The target is the phage tail assembly protein from Chitinibacteraceae, possibly one domain of it, and the binder is a minibinder of 71 residues.

Target sequence: MNQDIQFPLVVTLSKPLRFGEEDITELRLREPCAGDFRVLANPQAVLASSLDLAAELAGLPSSVLDRLNTDDTEAVVRAVNPFLFWFR

Starting binder sequence: SEKEMEQAREIHLAALLVQIRAVKYGLTEEEAWNLFKEKAEKIAPDNPELLQESLEKYKPDIEAFMEELNN

Here is the predicted structure of the unmutated complex.
């Protein structure tokens, strides 16, 4: 695993997300702890689980990330992928 | 092994990217599944056990996603 990752990991959004009265222009992902990975135990919703992890690390409700455009969704998924534990 | 862990991580990412690209480009379920298989085969050409496990793992996930997307 890459030991050079600096937290918070910042994903700049190409299209701001509305959260309440505010526009979110970036996601700031904190360092995950072991409990954060429980969302990855569901094998039936891999993309949704990855977005739920990103939302947890950003401190946002998952519903906020449901409005990401596809380019920003890809950026978020690429950002969280190094934190994922692969089963075997 | 570390190589197998990297391959598994890349295949997981491929599954996610295929679902995102299905939305972006309007792929059918068959197109999305075939794209995932192609990506997985390129990622782990030398590990057929990992490939088989990955296809079994991600097929229901991709199928469920595509059914939701198209309905």
């Amino acid at each position: 695993m890459n030991q050079d990752i600096q937290f918070p990991l910042v994903v700049t959004l190409s299209k701001p997300l509305r959260f309440g009265e505010e526009d979110i222009t970036e996601l700031r992902l904190r360092e995950p702890c072991a409990g954060d990975f429980r969302v990855l135990a569901n094998p039936q919703a891999v993309l949704a689980s990855s977005l739920d992890l990103a939302a947890e690390l950003a401190g946002l409700p998952s519903s906020v990330l449901d409005r990401l455009n596809t380019d920003d969704t890809e950026a978020v998924v690429r950002a969280v992928n190094p934190f994922l534990f692969w089963f075997r | 092994s570390e190589k197998e862990m990297e391959q598994a991580r890349e295949i997981h990412l491929a599954a996610l990217l295929v679902q995102i690209r299905a939305v972006k480009y309007g792929l059918t379920e068959e197109e999305a599944w075939n794209l995932f298989k192609e990506k997985a085969e390129k990622i782990a050409p030398d590990n057929p056990e990992l490939l088989q496990e990955s296809l079994e793992k991600y097929k229901p996930d991709i199928e469920a996603f595509m059914e939701e997307l198209n309905n």

Every structure and every effect on binding described here is computed from models, and none has been tested in the laboratory.

The first step makes two mutations in the binder's first helix: H to K at position 12 and R to Q at position 21. Can the helix take a new positive charge at one site and lose one at the other?

Result: the pair is predicted to be strongly deleterious, so the working design stays as it is. Before the change, binder H12 packs against V46 and L84 of the target, while binder R21 forms a salt bridge with target E74. Afterwards the model can't place either new side chain reliably. Q21 has no charge to offer E74, which may contribute, but the two mutations can't be judged separately.

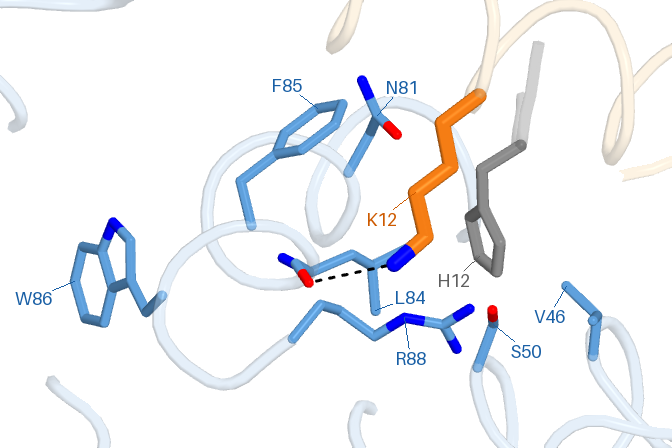
H to K at position 12 of the binder, near target residues V46, N81, L84 and F85, with the old side chain in gray, the new one in orange and the target's residues in blue. Each close-up shows one of several predicted models, with close polar atoms joined by dashes; only those that persist from model to model count as bonds in the text.

Next comes a single mutation near the start of the same helix, R to Q at position 9. Does the binder need a full positive charge here?

Result: this one is predicted to be neutral, and the working design keeps R9. The arginine makes only slight contact with M1, N81 and P82 of the target. Q9 packs against target F85, and its backbone hydrogen-bonds to N81. Those extra contacts bring no predicted gain, and the contacts alone don't say why.

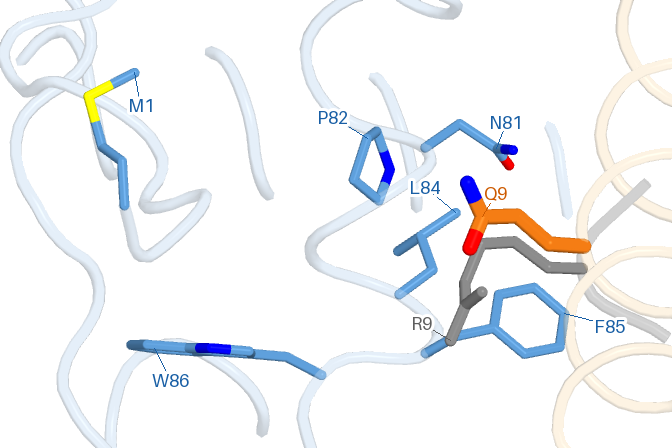
R to Q at position 9 of the binder, beside target residues N81, P82 and F85.

What happens when I becomes E at position 20, in the first helix, and D becomes Y at position 61, in the third?

Result: together they are predicted to be strongly deleterious, and neither is kept. Binder I20 sits among L47, T70, T73, E74 and V77 of the target. Binder D61 touches target V46 and hydrogen-bonds to its backbone through the side chain. With both changed, the binding pose is no longer reliable. A likely contributor is the negative charge of E20 arriving close to target E74, though the share owed to D61Y stays unknown.

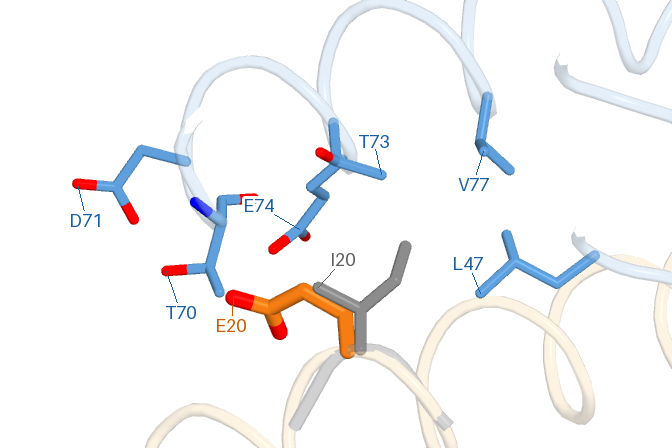
I to E at position 20 of the binder, laid onto the earlier design's pose, near target residues L47, T70, T73, E74 and V77.

Position 8, also in the first helix, holds a small alanine. Is there use for a larger hydrophobic side chain, with A to I?

Result: the mutation is predicted to be beneficial, and the working design now carries I8. The alanine has no lasting contact with the target, whereas I8 packs against target F85. The added hydrophobic surface next to an aromatic ring probably accounts for the gain.

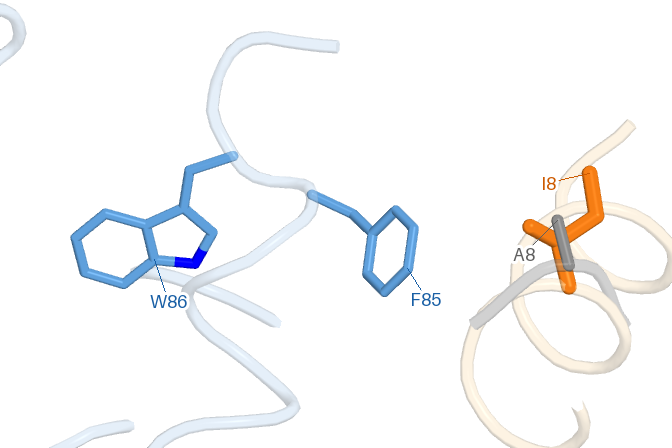
A to I at position 8 of the binder, near target residues F85 and W86.

Position 16 lies mid-helix, facing the target. Would an aromatic ring serve better than the leucine there, with L to F?

Result: L16F is predicted to be strongly deleterious, and L16 stays for now. The leucine packs against V46, L47 and V77 of the target. With phenylalanine the model finds no dependable placement for the binder. The larger ring may simply be too bulky for the space.

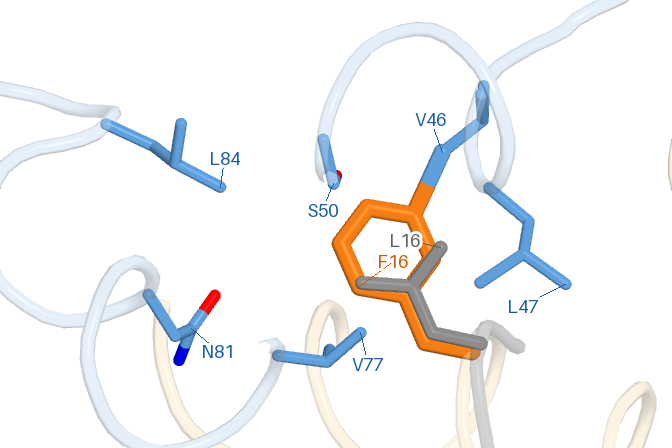
L to F at position 16 of the binder, near target residues V46, L47 and V77.

One residue along is L17. How does the interface respond to a negative charge, with L to E at position 17?

Result: the prediction is again strongly deleterious, and the working design is unchanged. Binder L17 packs against target E74, and once it becomes glutamate the modelled pose loses its certainty. Two negative side chains close together would be expected to repel, which fits this outcome.

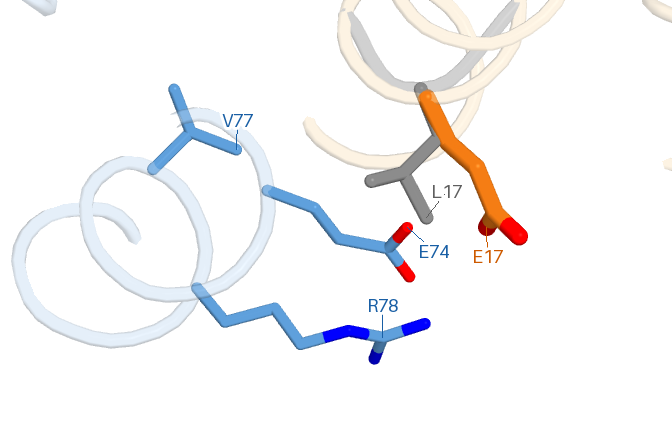
L to E at position 17 of the binder, laid onto the earlier design's pose, near target residues E74, V77 and R78.

The same position can be probed more gently. Does L to M at position 17, which keeps the side chain hydrophobic, do any better?

Result: L17M is predicted to be deleterious, though less severely than the glutamate, and L17 remains. The methionine still packs against target E74 and also reaches V77 and R78. More contacts accompany a weaker predicted interface, so the contact list doesn't explain this result.

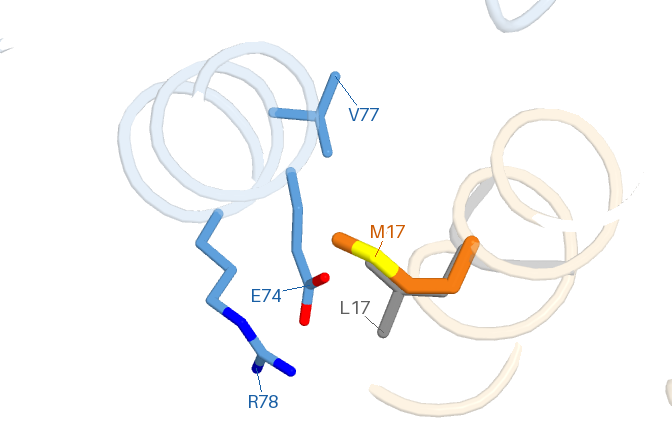
L to M at position 17 of the binder, near target residues E74, V77 and R78.

Back at position 16, the side chain can also shrink. What does L to A do?

Result: this mutation is predicted to be beneficial, and A16 joins I8 in the working design. The leucine's contacts with target L47 and V77 disappear, leaving A16 packed against V46 alone. Elsewhere, binder D61 gives up a side-chain hydrogen bond to the backbone of target A45 and packs against that residue instead. Fewer contacts with a better prediction suggest that a small side chain suits this crowded spot.

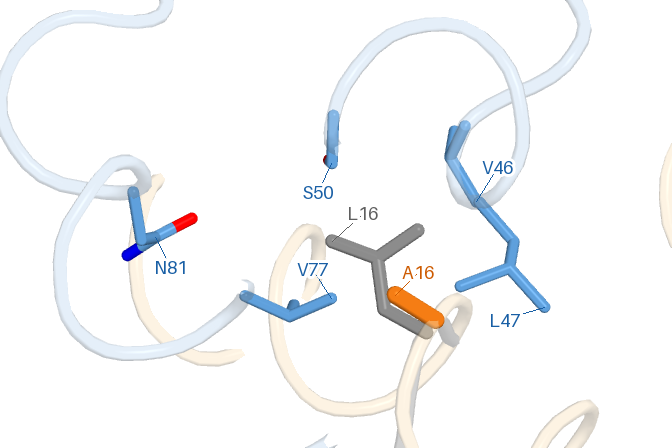
L to A at position 16 of the binder, near target residues V46, L47 and V77.

K24 sits further along the first helix. Can a short polar side chain stand in for it, with K to T at position 24?

Result: K24T is predicted to be deleterious and is not kept. The lysine packs against target T70 and forms a salt bridge with target D71. T24 hydrogen-bonds to T70 but has no charge to pair with D71, and that loss is the likely reason. Binder H12 gains packing against target F85, and binder K57 no longer lies near the like-charged R88 of the target, yet neither shift rescues the prediction.

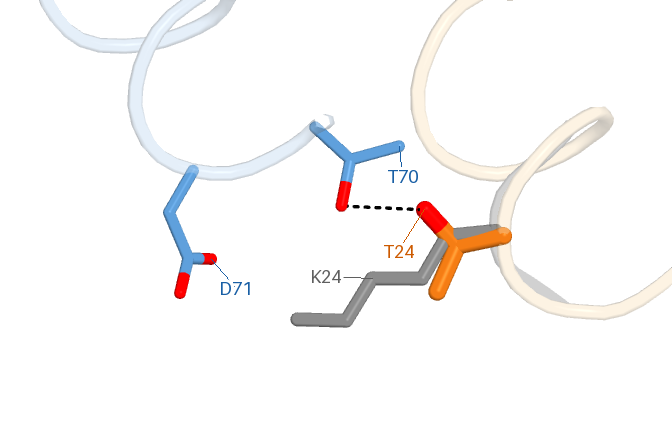
K to T at position 24 of the binder, near target residues T70 and D71.

If threonine is too short, how about a large aromatic side chain, with K to Y at position 24?

Result: the tyrosine is predicted to be strongly deleterious, so K24 stays. Y24 keeps the packing against target T70 but loses the salt bridge with D71, again the plainest explanation. Binder I20 also loses its contact with T70. Binder H12 gains contact with target F85, and binder R21 moves away from the like-charged R78 of the target, without making up the difference.

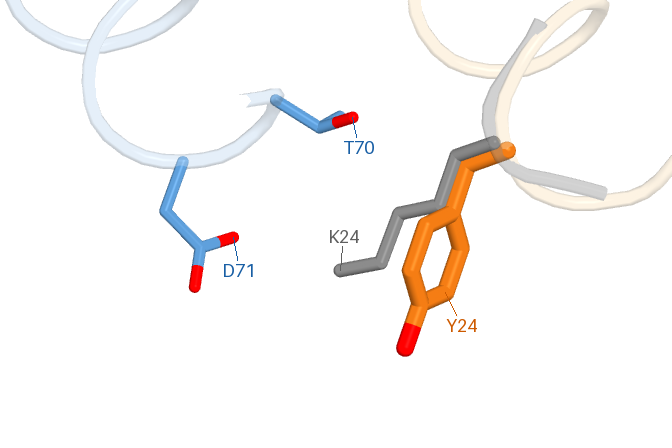
K to Y at position 24 of the binder, near target residues T70 and D71.

Two positively charged residues of the first helix now turn hydrophobic together: R to L at position 9 and K to L at position 24. Does the interface accept the trade?

Result: the pair is predicted to be strongly deleterious, and both are dropped. In the working design, the backbone of binder R9 hydrogen-bonds to target N81, and binder K24 pairs with target D71. With two leucines, neither site is modelled with confidence. Losing the charge opposite D71 probably matters, as in the other changes at position 24, but the part played by R9L can't be isolated.

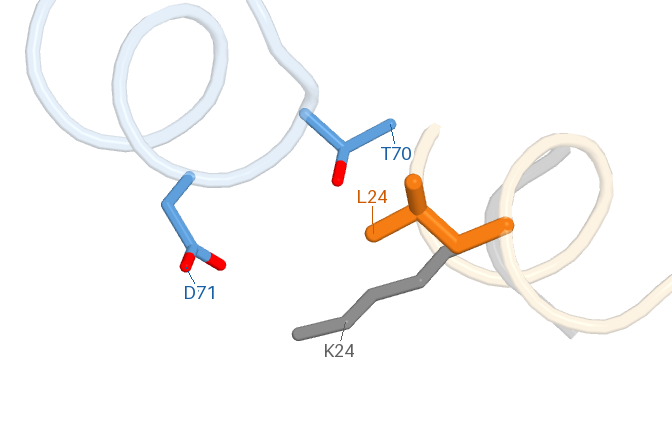
K to L at position 24 of the binder, laid onto the earlier design's pose, near target residues T70 and D71.

The next step changes I to G at position 8 and L to F at position 13, both in the first helix. What follows from removing one side chain and enlarging another?

Result: the combination is predicted to be beneficial, and the working design now has G8, F13 and A16. By this stage I8 has no lasting contact with the target, so little is lost there. F13 keeps the leucine's packing against V77, R78 and N81 of the target, and its backbone gains a hydrogen bond to N81. Binder H12 now also packs against target F85. A larger aromatic surface at position 13 may help, but the step doesn't show which mutation earns the gain.

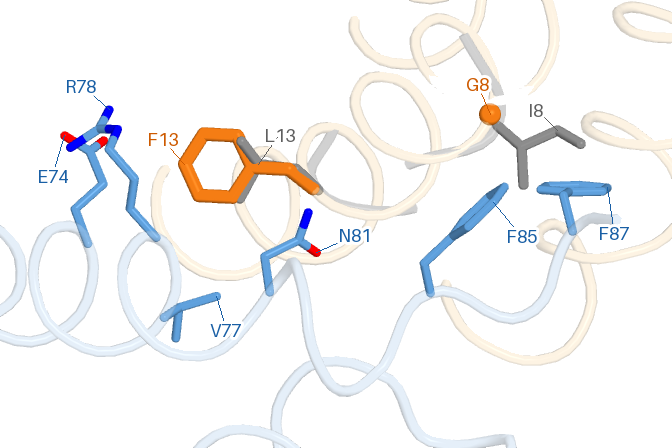
I to G at position 8 and L to F at position 13 of the binder, near target residues V77, R78, N81 and F85.

Attention turns to the third helix, with E to K at position 53 and F to V at position 65. Can the helix spare its phenylalanine?

Result: the two together are predicted to be strongly deleterious, and the working design is unchanged. Position 53 has no lasting target contact before or after. F65 packs against target L47, while the smaller V65 fails to reach it, a plausible cause. Contacts from binder H12 and F13 to target N81 and F85 also vanish, for reasons the model leaves unclear.

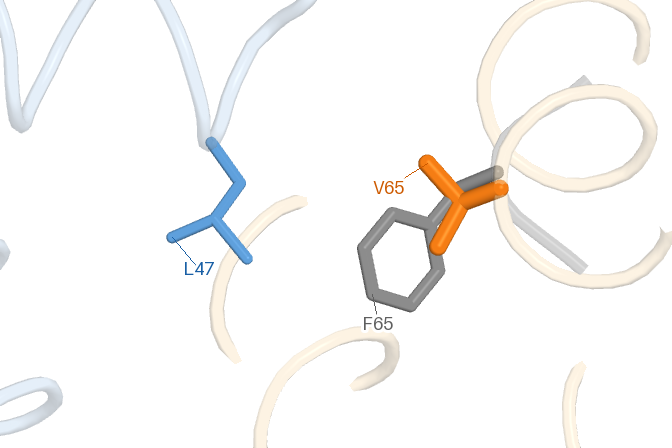
F to V at position 65 of the binder, near target residue L47.

Position 12 returns with a different replacement. Can an uncharged polar side chain take over from histidine, with H to Q?

Result: H12Q is predicted to be beneficial, and Q12 enters the working design. The histidine packs against V46, L84 and F85 of the target and hydrogen-bonds to N81. Q12 gives up F85 but keeps the bond to N81 and adds a side-chain hydrogen bond to that residue's backbone. The extra polar pairing is a reasonable explanation. Binder Y58 loses its contact with target V46, apparently at little cost.

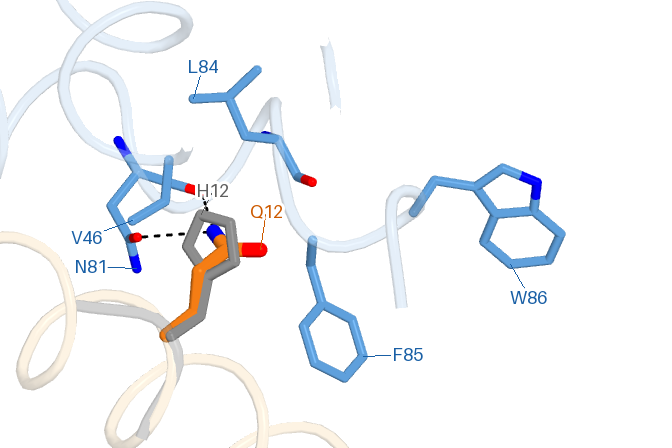
H to Q at position 12 of the binder, near target residues V46, N81, L84 and F85.

Two hydrophobic residues of the first helix change next: F to Q at position 13 and I to M at position 20. Is either shape or greasiness negotiable here?

Result: the pair is predicted to be strongly deleterious, and F13 and I20 stay. F13 packs against V77, R78 and N81 of the target, and I20 against L47, T70, T73, E74 and V77. Neither replacement is placed with confidence. Swapping an aromatic ring for a polar side chain may be the larger fault, but I20M can't be cleared.

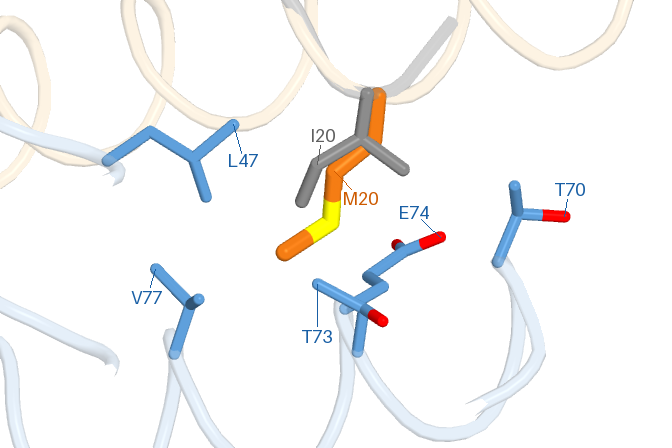
I to M at position 20 of the binder, laid onto the earlier design's pose, near target residues L47, T70, T73, E74 and V77.

Position 16 now holds alanine. Could a longer, charged side chain find partners there, with A to E?

Result: A16E is predicted to be strongly deleterious and is not kept. E16 does find partners, packing against V46, L47 and V77 of the target and hydrogen-bonding to S50. But the whole pose shifts, and binder Q12 loses both of its hydrogen bonds to target N81. A long, charged side chain seems to ask for more room than this site gives.

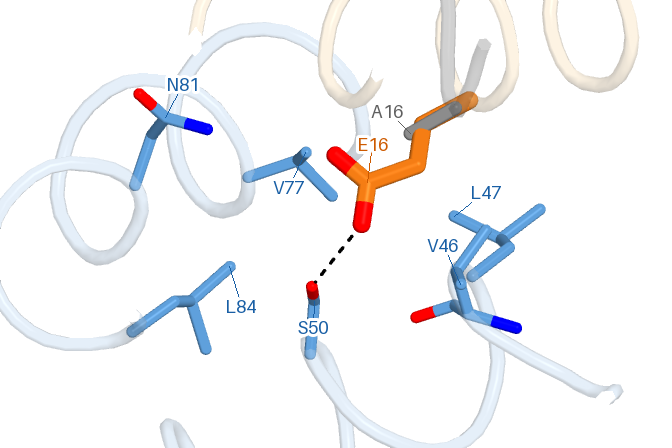
A to E at position 16 of the binder, near target residues V46, L47, S50 and V77.

The best design overall is therefore the one carrying G8, Q12, F13 and A16, predicted to be strongly beneficial relative to the start.

Final binder sequence: SEKEMEQGREIQFAAALVQIRAVKYGLTEEEAWNLFKEKAEKIAPDNPELLQESLEKYKPDIEAFMEELNN

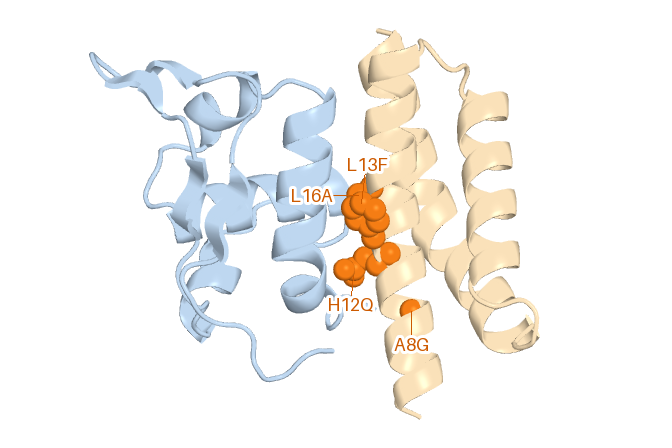
The whole final complex, with the target in pale blue, the binder in pale orange and the side chains that differ from the start as orange spheres.

For this target, the predictions favor a binder whose first helix carries most of the interface. Position 16 wants a small side chain: alanine does better than leucine, while phenylalanine and glutamate both fail. Position 12 favors an uncharged polar residue that can hydrogen-bond to target N81. Position 17 is best left as leucine, since even methionine costs something, and a negative charge beside target E74 is to be avoided. Position 24 calls for lysine opposite target D71, as every replacement tried there does worse.

Other lessons are less certain because mutations came together. Phenylalanine at 13, isoleucine at 20, arginine at 21 and, in the third helix, aspartate at 61 and phenylalanine at 65 all look worth keeping, but none was tested alone. Position 9 accepts arginine or glutamine equally, and the best choice at position 8 remains open. Across the site, the predictions favor matching charge and size to the neighboring target residues over simply collecting more contacts.